User: The target is a peptidase inhibitor I78 family protein from Sphingomonas: MKLILGTSLPLLLLSACAMDGPPQRPGPPRACNADPAQQFIGRPGSARTVASAKRRAGARTVRRITPGMMVTMDFRADRLNVYVDAQGRVERLSCG

The starting antibody Fv, with heavy (HC) and light (LC) chains each numbered sequentially: VH: QVQLQESGPGLVKPSETLSLTCTVSGFLSKGDFFHWVRQAPGKGLEWLGVITYSGNTAYNTPFTSRLTISVDTSKNQFSLKLSSVTAADTAVYYCARSFSGSGFHWGQGTLVTVSS VL: EIVLTQSPDFQSVTPKEKVTITCRASQSVDNYLHWYQQKPDQSPKLLIKHATTLESGIPSRFSGSGSGTDFTLTINSLEAEDAATYYCQQGLEAPFTFGQGTKLEIK

The two are predicted to dock like this:
């Protein structure tokens, strides 16, 4: 990306001078949060929707779970579970 | 901030079911995990299980046959049932909340004694 | 299951001294490592979350470091009220295990 080459210089400008931008506040460590993913309830559980839900939840991984599907019994704080109903519509989303 | 309060009987007879409720005050997030942890007198902390806002659970291996955790989001409560208790289940029981895999914020704890 | 091993189990310490407590995980927990303080007859209190982040309201003499498998809690200038048992805990995957605890006493 040729535009990135222009940004290597600003590192020196921000460290010592008239600091305008506030220091980047460290965000909370990575954590799956299902709240922003609730918008997908009722939508078809397509691969695109599942990927969007993962992204909005901040999850590292995602799995789509159908009724009766055998899944691993582990519980991971960085994974989003997208449960779909018998018609393939998103019914519930939870981290774990 | 979210606050948690355990409630339930302090005395349970052997072979019966220990039943506790945690009432959560304040705002809940669908990223919240709700935990039960116990501490036998003079011992360390033992994680029992977790439930999410939407009902997804995991239990510590020794308890998978005896432990049920449930959530009632309309009442902002989650509960623990531990069946077939013995004297070894005597402990202070804590409910706790974490935002996803983050650190726990704890209730006050309630002592449950298993005794004839 | 991820086993957390703390060191030492017990330490008797003079006020104003620096204290370090270590926690070693049997496999990587990334930064999902949290520290708690527990005084007699009290609930555990969160000190440090995600290895290094000081919880609101906790004195700045407490700090945490590490990632992956090796973690340290530091108390830079010990005060009398810091006598307690300290636990590490991993939040990456269930069971969300605790270390065995480190009891600090004041000389």
């Amino acid at each position: 990306m040729k535009l990135i080459l222009g940004t290597s210089l600003p590192l020196l400008l921000l460290s010592a001078c008239a600091m305008d931008g506030p220091p980047q506040r460290p965000g909370p460590p990575r954590a799956c949060n299902a709240d922003p993913a609730q918008q997908f309830i009722g939508r078809p559980g397509s691969a695109r929707t599942v990927a969007s839900a993962k992204r909005r939840a901040g999850a590292r991984t995602v799995r789509r779970i159908t009724p009766g599907m055998m899944v691993t019994m582990d519980f991971r704080a960085d994974r989003l579970n997208v449960y779909v109903d018998a018609q393939g519509r998103v019914e519930r989303l939870s981290c774990g | 901030q979210v606050q948690l309060q355990e409630s339930g009987p302090g005395l349970v007879k052997p072979s019966e079911t220990l039943s506790l409720t945690c009432t959560v005050s304040g705002f809940l997030s669908k990223g919240d995990f709700f935990h039960w942890v116990r501490q036998a007198p003079g011992k360390g902390l033992e994680w029992l299980g977790v439930i999410t806002y939407s009902g997804n659970t995991a239990y510590n291996t020794p308890f998978t046959s005896r432990l049920t955790i449930s959530v009632d989001t309309s009442k902002n409560q989650f509960s623990l049932k531990l069946s077939s208790v013995t004297a070894a289940d005597t402990a202070v029981y804590y409910c706790a909340r974490s935002f996803s895999g983050s650190g726990f914020h704890w209730g006050q704890g309630t002592l449950v004694t298993v005794s004839s | 299951e991820i086993v957390l091993t703390q060191s030492p189990d017990f330490q008797s310490v003079t006020p104003k001294e620096k204290v370090t407590i270590t926690c070693r995980a049997s496999q990587s927990v990334d930064n999902y490592l949290h520290w708690y303080q527990q005084k007699p007859d009290q609930s555990p209190k969160l000190l440090i979350k995600h290895a290094t982040t000081l919880e609101s309201g906790i004195p700045s003499r407490f700090s945490g470091s590490g990632s992956g498998t090796d973690f340290t809690l530091t108390i830079n200038s010990l005060e009398a009220e810091d006598a307690a048992t300290y636990y590490c805990q991993q939040g990456l995957e269930a069971p969300f295990t605790f270390g065995q605890g480190t009891k600090l006493e004041i000389k």

All structures and binding changes here come from a model's prediction of each variant's interface, not from measurement.

What does HC K30R with LC Y32S do in the first round?

Expert: HC Lys30 lies against target Asp35 and Gln38, while LC Tyr32 hydrogen-bonds to target Arg30's backbone. Computed binding goes up, and this variant becomes the template for further edits. HC Arg30 adds a salt bridge to target Asp35. LC Ser32 hardly reaches target Arg30, which now pairs with LC Asp30. The new charge pairs may explain the gain, but neither edit can be credited alone.

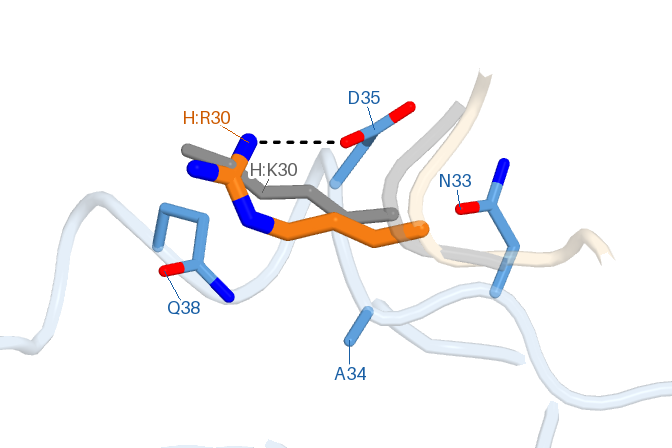
HC K30R near target Ala34, Asp35 and Gln38, with the old side chain gray, the new one orange and the target blue. Dashes in these pictures mark polar contacts in a single prediction; the description keeps to bonds found in a majority of the models.

User: What about HC V50I?

Expert: HC Val50 rests against target Phe75. With isoleucine, computed binding goes down. The contact survives, but LC Ala94 loses its own packing on that ring, suggesting that the extra carbon disturbs a pocket shared by both chains.

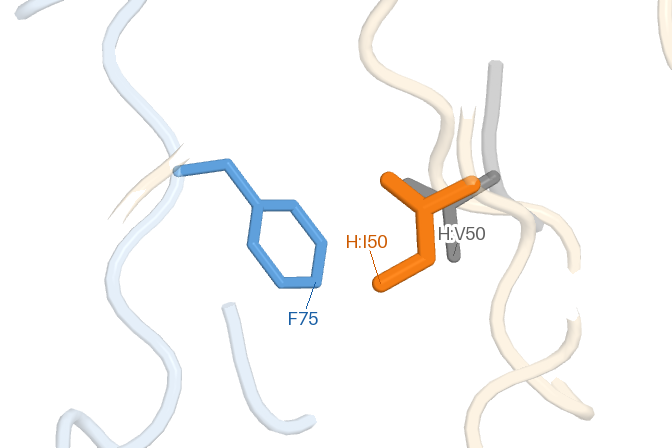
HC V50I beside target Phe75.

User: And HC S29L?

Expert: HC Ser29, in CDR-H1, hydrogen-bonds to target Asn33 and Asp35. Computed binding drops sharply, and the model cannot place the antibody reliably. Leucine has no hydroxyl, so it probably leaves these polar partners unsatisfied.

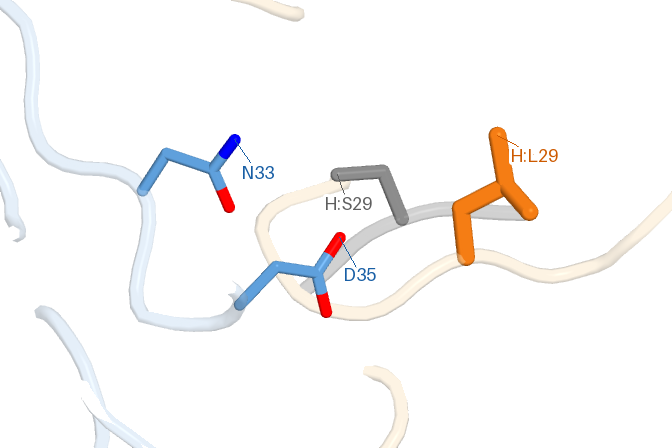
HC S29L overlaid on the template's pose, with target Asn33 and Asp35.

User: How does HC S100A with LC D30N fare?

Expert: HC Ser100, in CDR-H3, hydrogen-bonds to the backbone of target Cys32 and Ala77, and LC Asp30 pairs with target Arg30. The edits send computed binding far down, leaving no dependable pose. Losing the hydroxyl, the charge or both could be responsible.

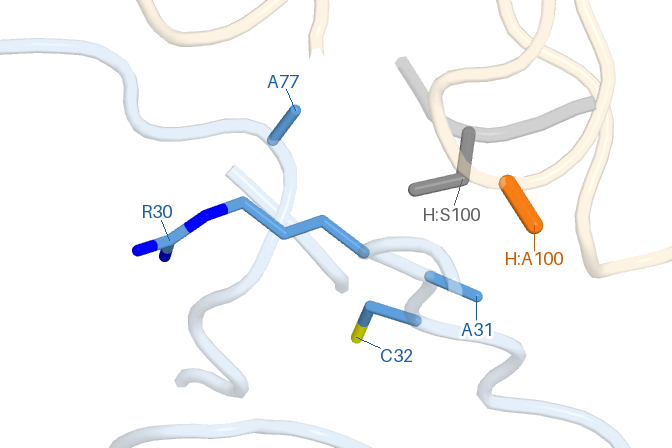
HC S100A overlaid on the template's pose, with target Ala31, Cys32 and Ala77.

User: What happens with LC A94V?

Expert: LC Ala94, in CDR-L3, touches target Phe75, and their backbones share a hydrogen bond. Computed binding falls steeply. The new contacts are uncertain, but a branched side chain may prevent the backbones from approaching so closely.

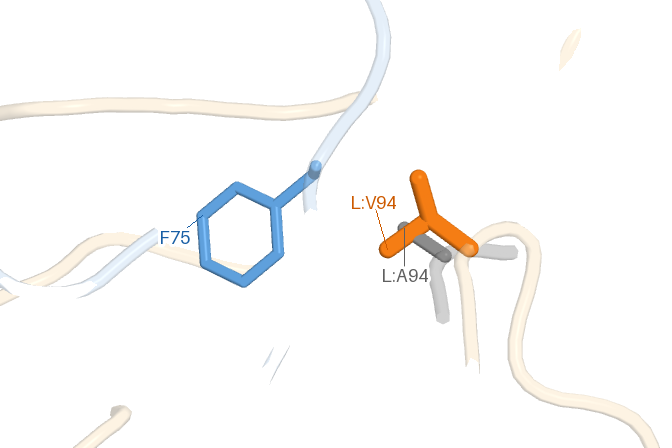
LC A94V beside target Phe75.

User: And LC D30I?

Expert: LC Asp30, in CDR-L1, makes the salt bridge to target Arg30. Computed binding goes down a long way, with no trustworthy structure to inspect. A hydrophobic side chain likely suits this charged neighborhood poorly.

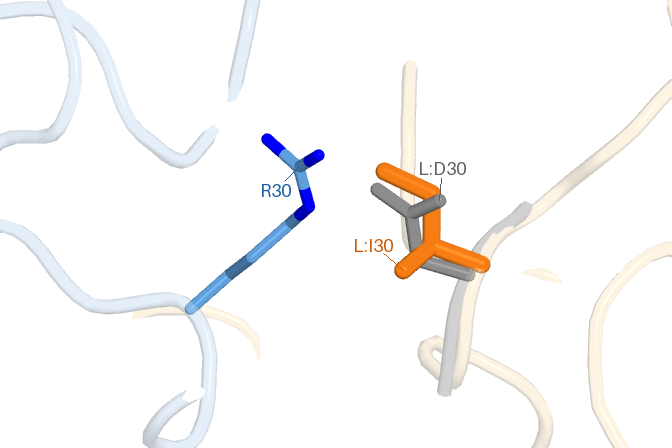
LC D30I overlaid on the template's pose, with target Arg30.

User: What does HC A58V do?

Expert: HC Ala58, in CDR-H2, is another neighbor of target Phe75. Valine brings computed binding sharply down. The model settles on no clear arrangement, though crowding around the ring would fit the results at HC 50 and LC 94.

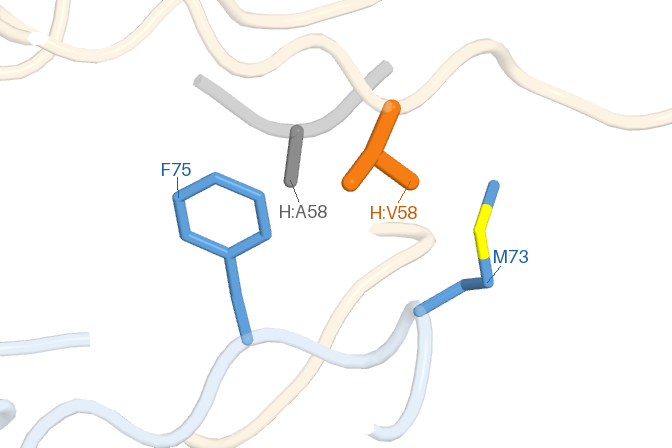
HC A58V near target Met73 and Phe75.

User: How about HC F33Y?

Expert: HC Phe33 sits against target Phe75, Ala77 and Cys95. There is a large fall in computed binding, and the pose becomes uncertain. Tyrosine adds only a hydroxyl, which may find neither room nor a partner in this mostly nonpolar spot.

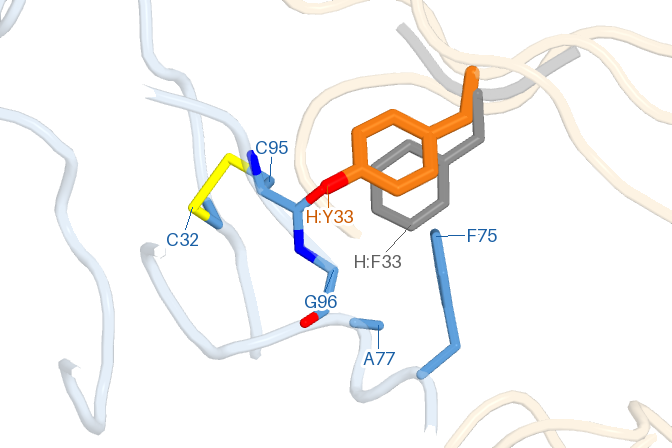
HC F33Y overlaid on the template's pose, with target Phe75, Ala77 and Cys95.

User: And HC T52D?

Expert: HC Thr52 also leans on target Phe75. Computed binding goes far down. No reliable pose emerges, but burying a carboxylate beside a hydrophobic ring is probably costly.

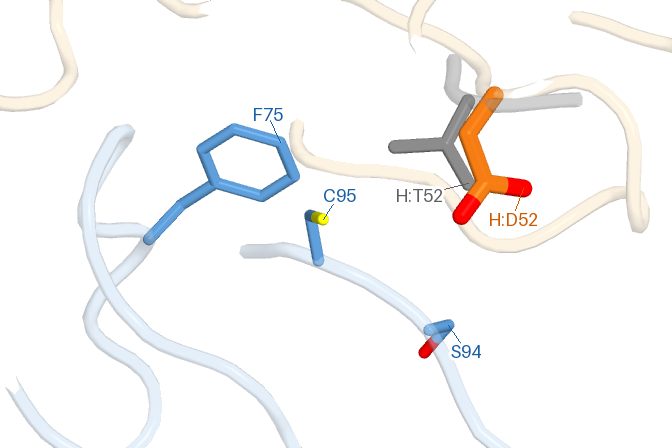
HC T52D overlaid on the template's pose, with target Phe75, Ser94 and Cys95.

User: What comes of HC S54D?

Expert: In the template, still the first round's design, HC Ser54 only grazes target Leu93 and Ser94. Computed binding rises, so the edit is kept. HC Asp54 settles against target Ser94 and HC Phe99 against target Ala31, while LC Asp30 loses its bridge to target Arg30. Nearby target Arg92 may favor the negative charge, although this structure shows no salt bridge between them.

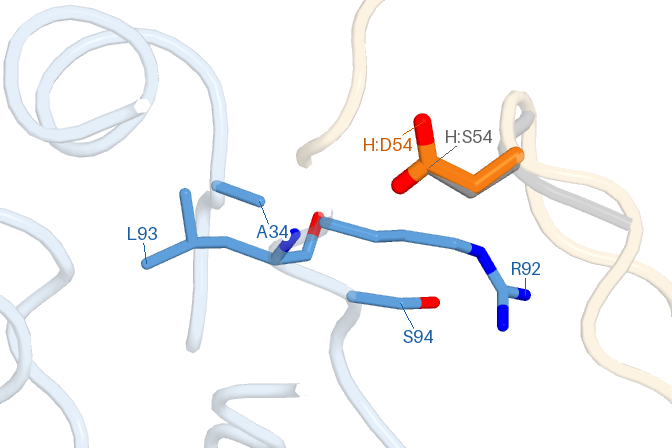
HC S54D near target Arg92, Leu93 and Ser94.

User: What about HC G31Q/T57L?

Expert: HC Gly31 hydrogen-bonds through its backbone to target Asn33, and HC Thr57 just brushes target Phe75. Computed binding holds about level, and neither edit is kept. HC Gln31 lies against target Asn33 without that bond, and HC Leu57 stays marginal. HC Asp54 gains contact with target Arg92, but HC Arg30 loses backbone hydrogen bonds, so the changes may cancel.

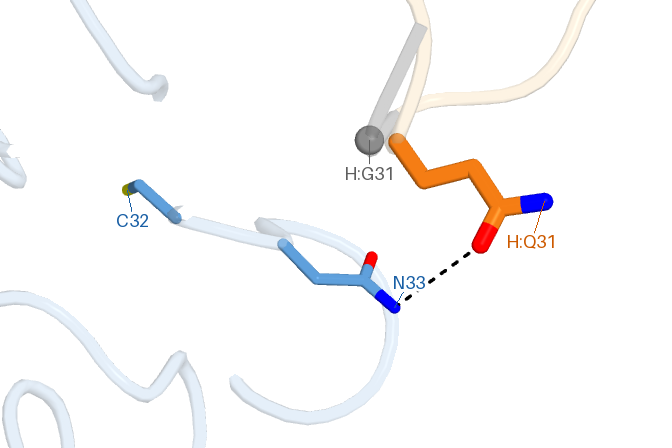
HC G31Q beside target Cys32 and Asn33.

User: And HC G31N?

Expert: This replaces the same glycine, with its backbone bond to target Asn33. Computed binding goes up, and the variant becomes the template. In a shifted pose, HC Asn31 hydrogen-bonds to target Asn33 and the backbone of target Ala34, while LC Leu92 meets target Asp78. HC Asp54 now bridges to target Arg92 and hydrogen-bonds to target Ser94. Asparagine's shorter reach seems to position its amide better than glutamine's, even though HC Arg30 again gives up backbone bonds.

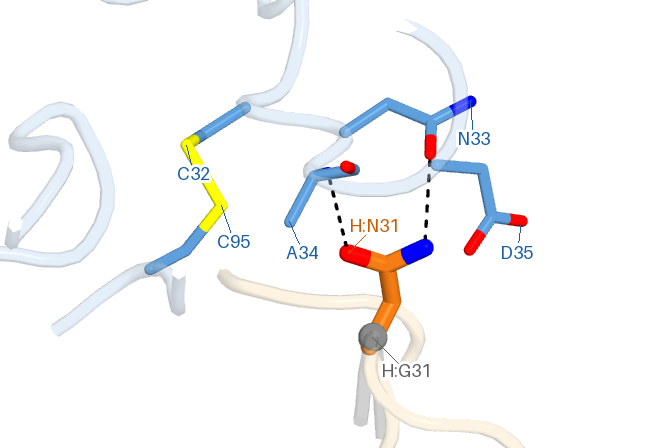
HC G31N near target Asn33, Ala34 and Asp35, with the earlier binder overlaid on the new pose.

User: How does LC F96Y fare?

Expert: LC Phe96 contacts target Phe75 and Ala77. Computed binding drops heavily. LC Tyr96 hydrogen-bonds to target Phe75's backbone, but the antibody moves: HC Phe33 leaves target Ala77, and HC Arg30 loses packing against target Ala34 and Asp35. Accommodating the hydroxyl apparently costs more than its bond returns.

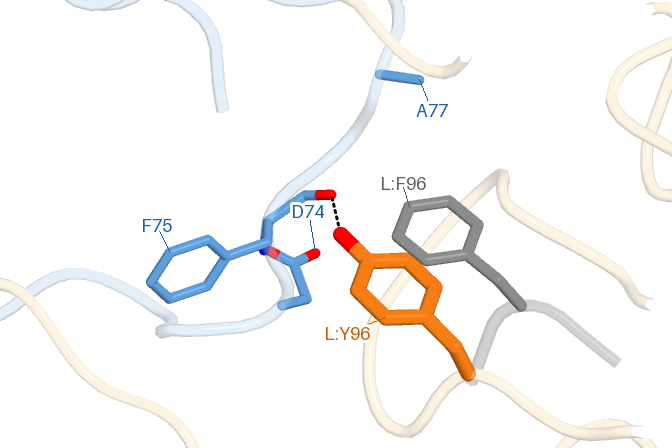
LC F96Y near target Asp74, Phe75 and Ala77.

User: What does HC T52S/N56D do?

Expert: HC Thr52 touches target Phe75, and HC Asn56 hydrogen-bonds to target Tyr83. Together the edits take computed binding far down. HC Ser52 still meets the ring. HC Asp56 bonds to target Arg92 and Ser94, but HC Asp54 loses those same bonds, so the aspartates may be competing. This round alone cannot apportion the loss.

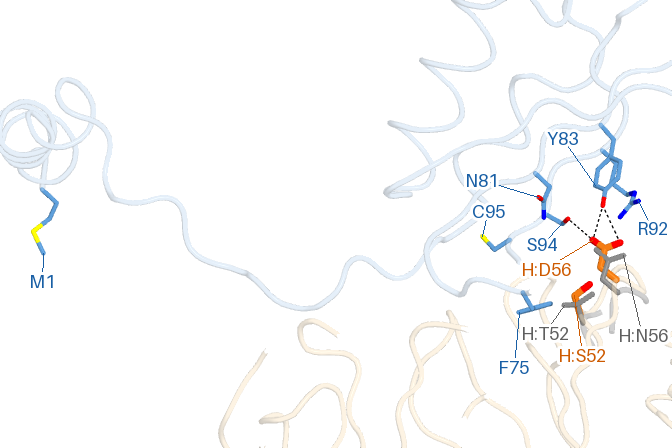
HC T52S/N56D near target Phe75, Tyr83, Arg92 and Ser94.

User: And HC N56D by itself?

Expert: HC Asn56 again starts bonded to target Tyr83. Computed binding goes down, though less than with the pair. HC Asp56 trades that bond for a salt bridge to target Arg92, while HC Asp54 loses its bond to target Ser94 and HC Arg30 loses some packing. A second acid seems to disrupt more than it adds. The steeper fall with HC T52S suggests that threonine's methyl group matters too.

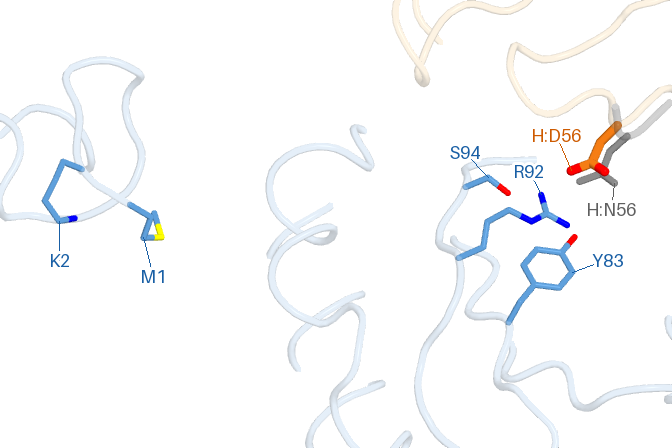
HC N56D near target Tyr83, Arg92 and Ser94.

User: Which design ranks highest overall?

Expert: The one carrying HC K30R/G31N/S54D and LC Y32S, with computed binding far above the start: VH: QVQLQESGPGLVKPSETLSLTCTVSGFLSRNDFFHWVRQAPGKGLEWLGVITYDGNTAYNTPFTSRLTISVDTSKNQFSLKLSSVTAADTAVYYCARSFSGSGFHWGQGTLVTVSS VL: EIVLTQSPDFQSVTPKEKVTITCRASQSVDNSLHWYQQKPDQSPKLLIKHATTLESGIPSRFSGSGSGTDFTLTINSLEAEDAATYYCQQGLEAPFTFGQGTKLEIK

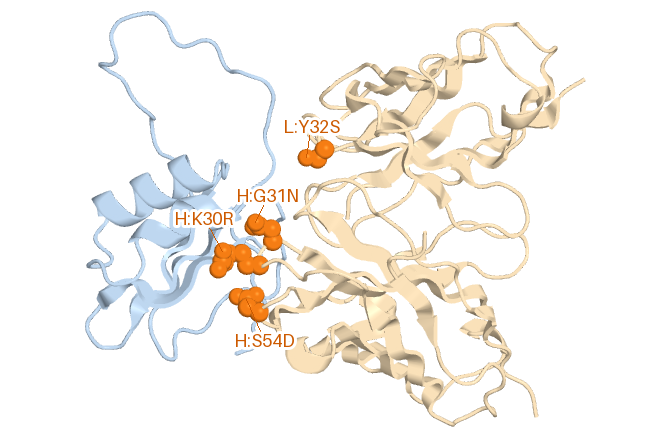
The final complex, with the target pale blue, the binder pale orange and side chains that differ from the start as orange spheres.

User: What does this target want from a binder?

Expert: The predictions favor a snug, largely nonpolar pocket around target Phe75: phenylalanines at HC 33 and LC 96, alanines at HC 58 and LC 94, and HC Val50 and Thr52. Extra bulk, ring hydroxyls and negative charge all lower computed binding where tried in this pocket.

Around it, they favor well-matched polar groups. HC Ser29, Arg30 and Asn31 engage the target from Asn33 to Asp35, HC Asp54 serves target Arg92 and Ser94, and neutral HC Asn56 meets target Tyr83. HC Ser100 also looks worth keeping, though it is never changed alone. So does LC Asp30, whose partner in the final design is target Arg60.

The predictions argue against hydrophobic replacements at HC 29 or LC 30, a second acid at HC 56, and any new bond that comes at the expense of the fit around target Phe75.